Engineer: The target is a DUF493 domain-containing protein from Flavobacteriales, possibly just one domain of it: MTSSQNSEEFYQRFLEKLKISHSWPGMYMFKFIMPTNSSYVDELILIFKDFDINISKKYSSNRKFLSISINIRLDLPEEVIKLYKKTRHFKGLIRL

The starting nanobody, numbered sequentially along its chain, is: DVQLVESGGGLVQAGGSLGLSCAASGTTFGNNFVGWYRQAPGKQREMVATSISVGRTVYADSAKGRFTISRDNAKNTVYLQMNSLKPEDTAVYYCNYFDYSDFETATNYWGQGTQVTVSS

A model of the two together, with the target as the first chain:
């Protein structure tokens, strides 16, 4: 997800899709891709640490990229949007 | 097994200061997160300050400029210096250790809490 995808119109459409594609309360998976050794990994994890989460990590085959998957139990789809918005400032972060 | 023991809570008048400490056993902090949360009656527990690595800290807005977190990894201890205390700071303060050194699991550990009461 890039900065051009942060418009409120995009988030409203995303919210509507979340309401029909998932059950709430329920599980949602964030998947983040970033350059290996990005300095903000701890700050990214901090955003999620107080939720009911499972975290896993994978490296690309050439180890240039790190993938972090966060499976999270949330009560409301609005919480997904709120959490994505908190990640907007991380340089080079790809949100799948 | 991991245990966190808070100390330093008590009663203090508004405008006063109080220092909290939390000693850990059964683990070492390393570069994992260690911090302080608080819970006032009828409210949700909230983060006050977190040391996310040696020299890097995050504060809640309510704590900025008044509270200082520090950690001493050699003593396996984290501290919270609270200055300019206000009645709204009254809460049970909890030490928190978040261990995500194992790639496949992340675990929050909590102390039993120490009461801080700020009288007007």

Analyst: All the structures and binding outcomes here are computational predictions, not experimental measurements.

Engineer: What does E104T do in the nanobody's CDR3?

Analyst: It ranks level with the starting design, which remains the reference. Glutamate only grazes the target's I55, and threonine grazes N54 and I55. Neither side chain appears to contribute much.

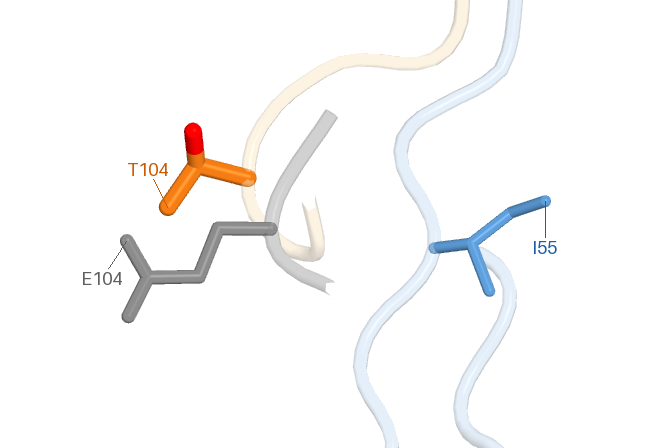
E104T beside the target's I55, with the old side chain in gray, the new one in orange and target residues in blue. Only one of the repeated predictions is pictured each time, with dashes for its possible hydrogen bonds; the text follows the consensus of the predictions, so the two can differ.

Engineer: And Y100M, in the same loop?

Analyst: It underperforms in silico and is dropped. Tyrosine hydrogen-bonds to D42 and rests against I45, both on a target helix. Methionine keeps the I45 contact but has no hydroxyl to offer the carboxylate, which probably accounts for the loss.

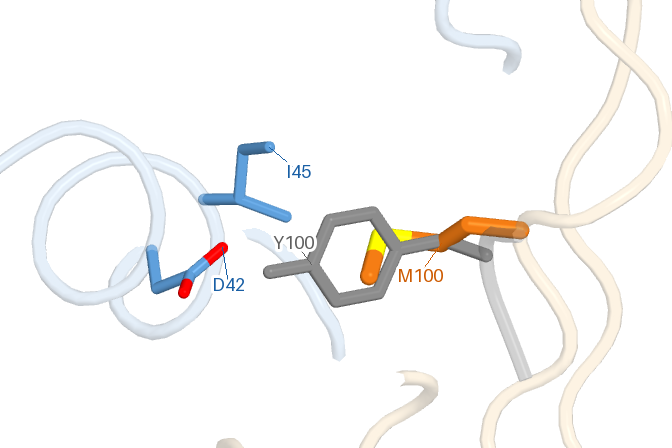
Y100M with the target's D42 and I45.

Engineer: How does F33L fare in CDR1?

Analyst: The predicted effect is neutral, so phenylalanine stays. Its ring lies against the target's D42, I45, L46 and K49, while leucine reaches only L46. The binder's Y100 also loses its hydrogen bond to D42. However, the binder's F103 gains contacts with the target's I45, I55 and I68, which may compensate.

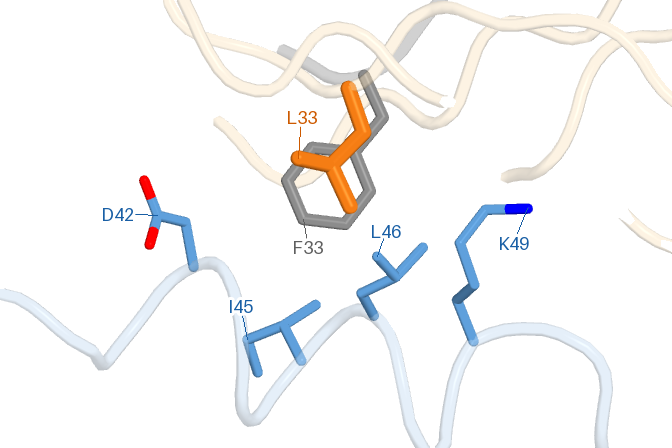
F33L with the target's D42, I45, L46 and K49.

Engineer: What about F33W?

Analyst: That ranks lower and is set aside. Tryptophan touches the same four target residues as phenylalanine, but the nanobody shifts position. Its F98 picks up the target's I55 and its Y100 picks up K57, while its N108 loses a hydrogen bond to the backbone of the target's K49. The larger ring may not fit without disturbing that arrangement.

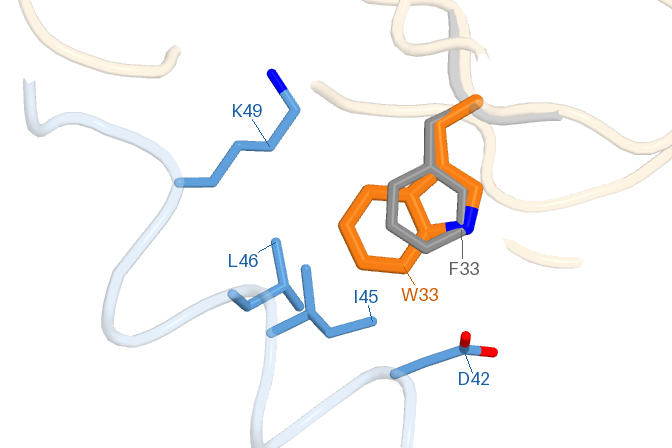
F33W with the target's D42, I45, L46 and K49, the old binder laid onto the new pose.

Engineer: Back in CDR3, what happens with Y100K?

Analyst: It outperforms the reference in silico and takes its place. Lysine gives up tyrosine's contact with the target's I45, but lies against D42 and forms a salt bridge where there was a hydrogen bond. Taken with methionine, this suggests that pairing with the acid matters more here than hydrophobic contact.

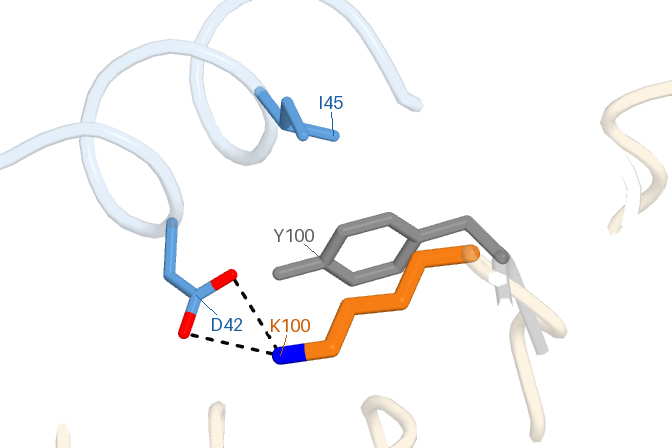
Y100K with the target's D42 and I45.

Engineer: With K100 in place, what does F103V do?

Analyst: The ranking is essentially unchanged, and F103 is kept. In the current reference, this CDR3 residue leans on the target's K57 and makes a backbone-to-backbone hydrogen bond with I55. Valine merely brushes I55, S56 and K57 on that strand. The contacts don't explain why this costs so little.

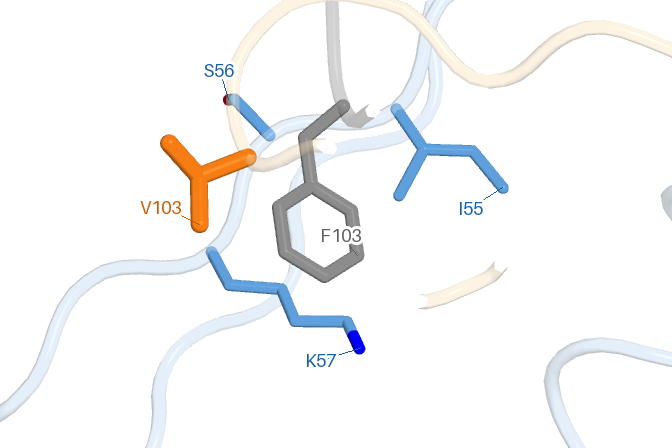
F103V with the target's I55, S56 and K57.

Engineer: How about A106P, further along CDR3?

Analyst: The predicted effect is positive, and the reference now carries both K100 and P106. Alanine touches the target's I55, whereas proline sits against I53. The binder's E104 gains a backbone-to-backbone hydrogen bond with I55, and its F103 reaches the target's I45. K100 stops lying against D42 but retains the salt bridge. Proline restricts the backbone, so it may hold the loop in a shape that pairs with the target's strand.

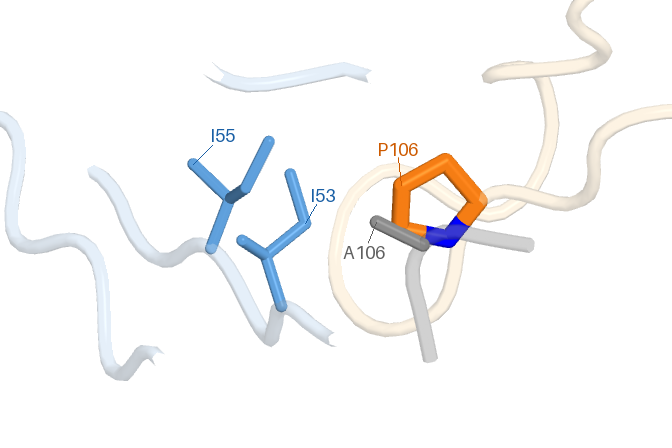
A106P with the target's I53 and I55.

Engineer: And P106R at that position?

Analyst: It ranks far lower, so proline stays. Arginine still touches the target's I53, and the binder's K100 settles back against D42. But the binder's E104 loses its backbone bond to I55, and its F98 loses contact with I45. Loop shape seems to count for more than touching I53. Arginine's bulk and charge near the target's K49 may add a penalty beyond the loss of rigidity.

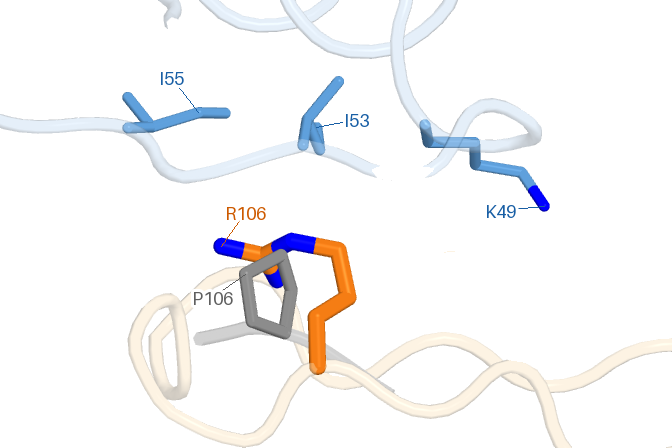
P106R with the target's K49, I53 and I55.

Engineer: What comes of S53G in the nanobody's CDR2?

Analyst: It performs on a par with the reference in silico and isn't adopted. Neither serine nor glycine makes lasting contact with the target. The binder's P106 gains a contact with the target's I55, to no evident benefit.

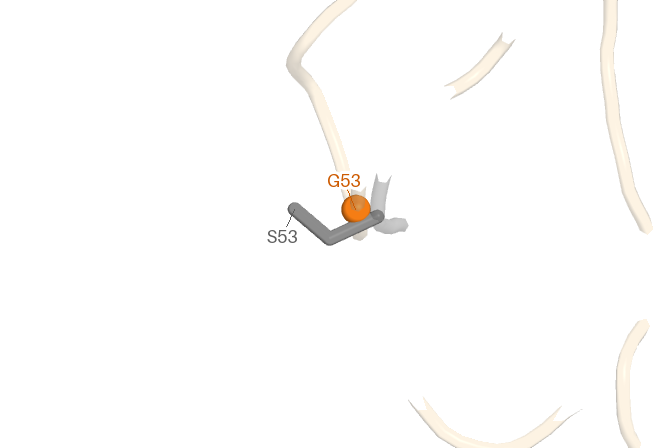
S53G, with no target residue close enough to be drawn.

Engineer: And D102N in CDR3?

Analyst: The predicted effect is negligible, leaving the reference as it is. Neither residue engages the target consistently, so removing the charge plausibly matters little. Again the binder's P106 picks up the target's I55.

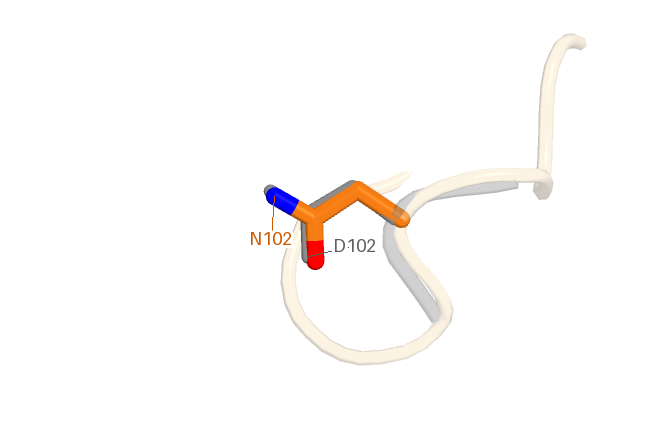
D102N, with no target residue near enough to be drawn.

Engineer: What does N108K do, toward the end of CDR3?

Analyst: It underperforms by a wide margin in silico and is discarded. Asparagine hydrogen-bonds to both the backbone and the side chain of the target's K49. Lysine bonds to the backbone at K49 and F51 but loses the side-chain bond, and the binder's P106 comes away from the target's I53. One charged lysine side chain cannot accept a hydrogen bond from another, and their like charges may repel.

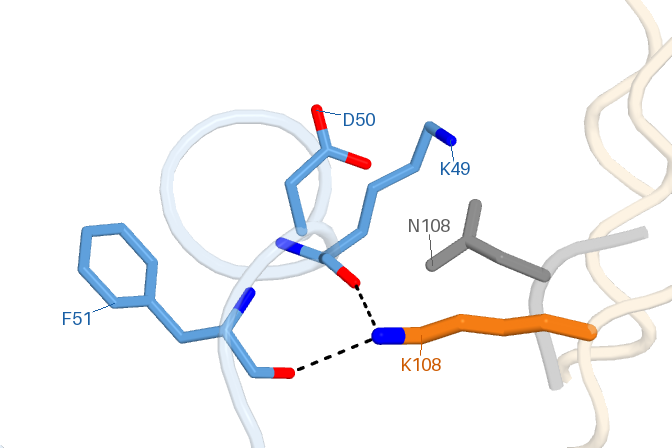
N108K with the target's K49, D50 and F51.

Engineer: How does T50I fare in the nanobody's CDR2?

Analyst: It ranks about the same, so threonine remains. Both side chains rest on the target's L46, and with isoleucine the binder's I52 loses contact with D42. The added hydrophobic bulk brings no predicted gain.

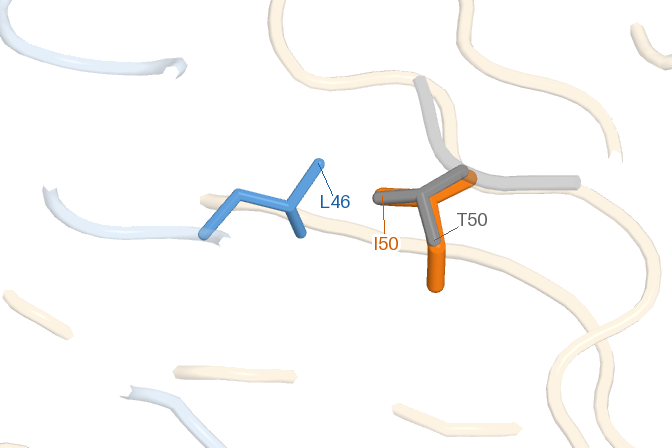
T50I with the target's L46.

Engineer: What about R56K, also in CDR2?

Analyst: The predicted effect is neutral, and arginine is retained. Both residues form a salt bridge with the target's E43 and hydrogen-bond to the backbone of S39, so either positive side chain seems adequate. The binder's P106 also gains a contact with the target's I55.

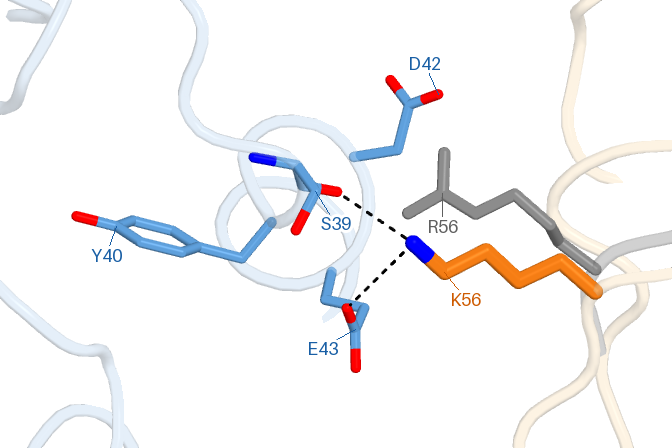
R56K with the target's S39, Y40, D42 and E43.

Engineer: And N108D in CDR3?

Analyst: The predicted effect is strongly negative, so asparagine stays. No reliable pose emerges, which leaves no new contacts to inspect. Aspartate might seem a natural partner for the target's K49, but it cannot donate a hydrogen bond to the backbone, and the target's acidic D50 is nearby. The lysine and aspartate results together suggest that this position needs a neutral amide's ability to both donate and accept.

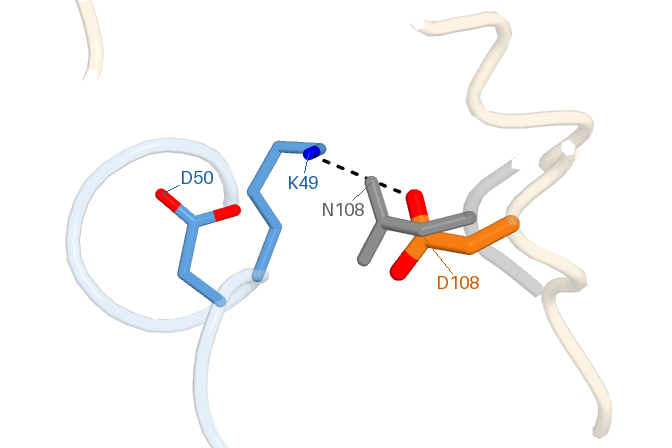
N108D with the target's K49 and D50.

Engineer: What happens with T50V in CDR2?

Analyst: It matches the reference in silico and isn't carried forward. Valine has nearly threonine's shape and touches the target's L46 just as threonine does. As with isoleucine, the hydroxyl appears dispensable.

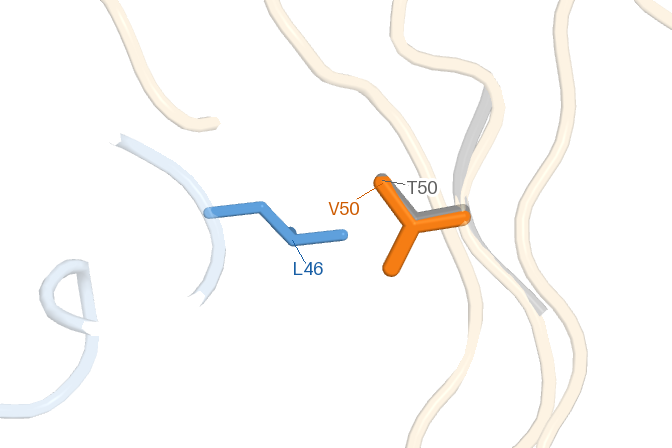
T50V with the target's L46.

Engineer: How does F98I do in CDR3?

Analyst: This mutation ranks far lower and is not kept. Phenylalanine lies against the target's I45 and K49, while with isoleucine the model finds no dependable binding arrangement. A broad, flat ring may cover those side chains in a way that a shorter, branched residue cannot, though without a pose that remains a guess.

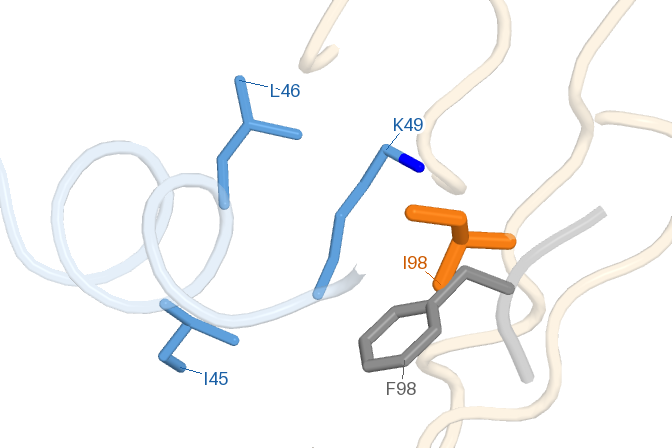
F98I with the target's I45, L46 and K49.

Engineer: Which design comes out best overall?

Analyst: The one carrying Y100K and A106P. It ranks far higher than the start, though its predicted interface is only moderately confident. Its sequence is: DVQLVESGGGLVQAGGSLGLSCAASGTTFGNNFVGWYRQAPGKQREMVATSISVGRTVYADSAKGRFTISRDNAKNTVYLQMNSLKPEDTAVYYCNYFDKSDFETPTNYWGQGTQVTVSS

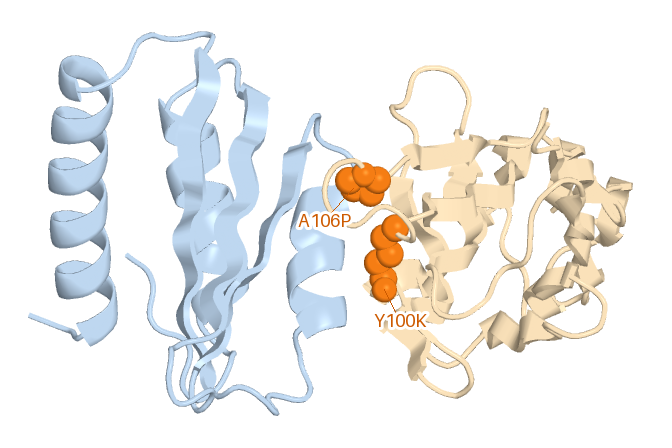
The whole final complex, with the target in pale blue, the binder in pale orange and the side chains that differ from the start as orange spheres.

Engineer: So what does this target want from a binder?

Analyst: The predictions favor a binder that covers the target's helix from D42 to K49 and lays CDR3 along the strand from I53 to K57.

On the helix, they favor phenylalanine at binder position 98, against I45 and K49, and asparagine at 108, bonded to the backbone and side chain of K49. The target's acids suit positive partners, with lysine at binder position 100 for D42 and arginine or lysine at 56 for E43. The binder's Y37 and N96 also bond to K49, and its I52 and V58 touch L46, but no round tests those four.

Along the strand, they favor proline at binder position 106, apparently because it supports backbone pairing with the target's I55. Binder position 33 accepts phenylalanine or leucine, and 50 accepts threonine, valine or isoleucine. The single substitutions tried at binder positions 53, 102, 103 and 104 make little difference.

In the binder, the predictions argue against tryptophan at 33 and methionine at 100, and most strongly against isoleucine at 98, arginine at 106, and lysine or aspartate at 108.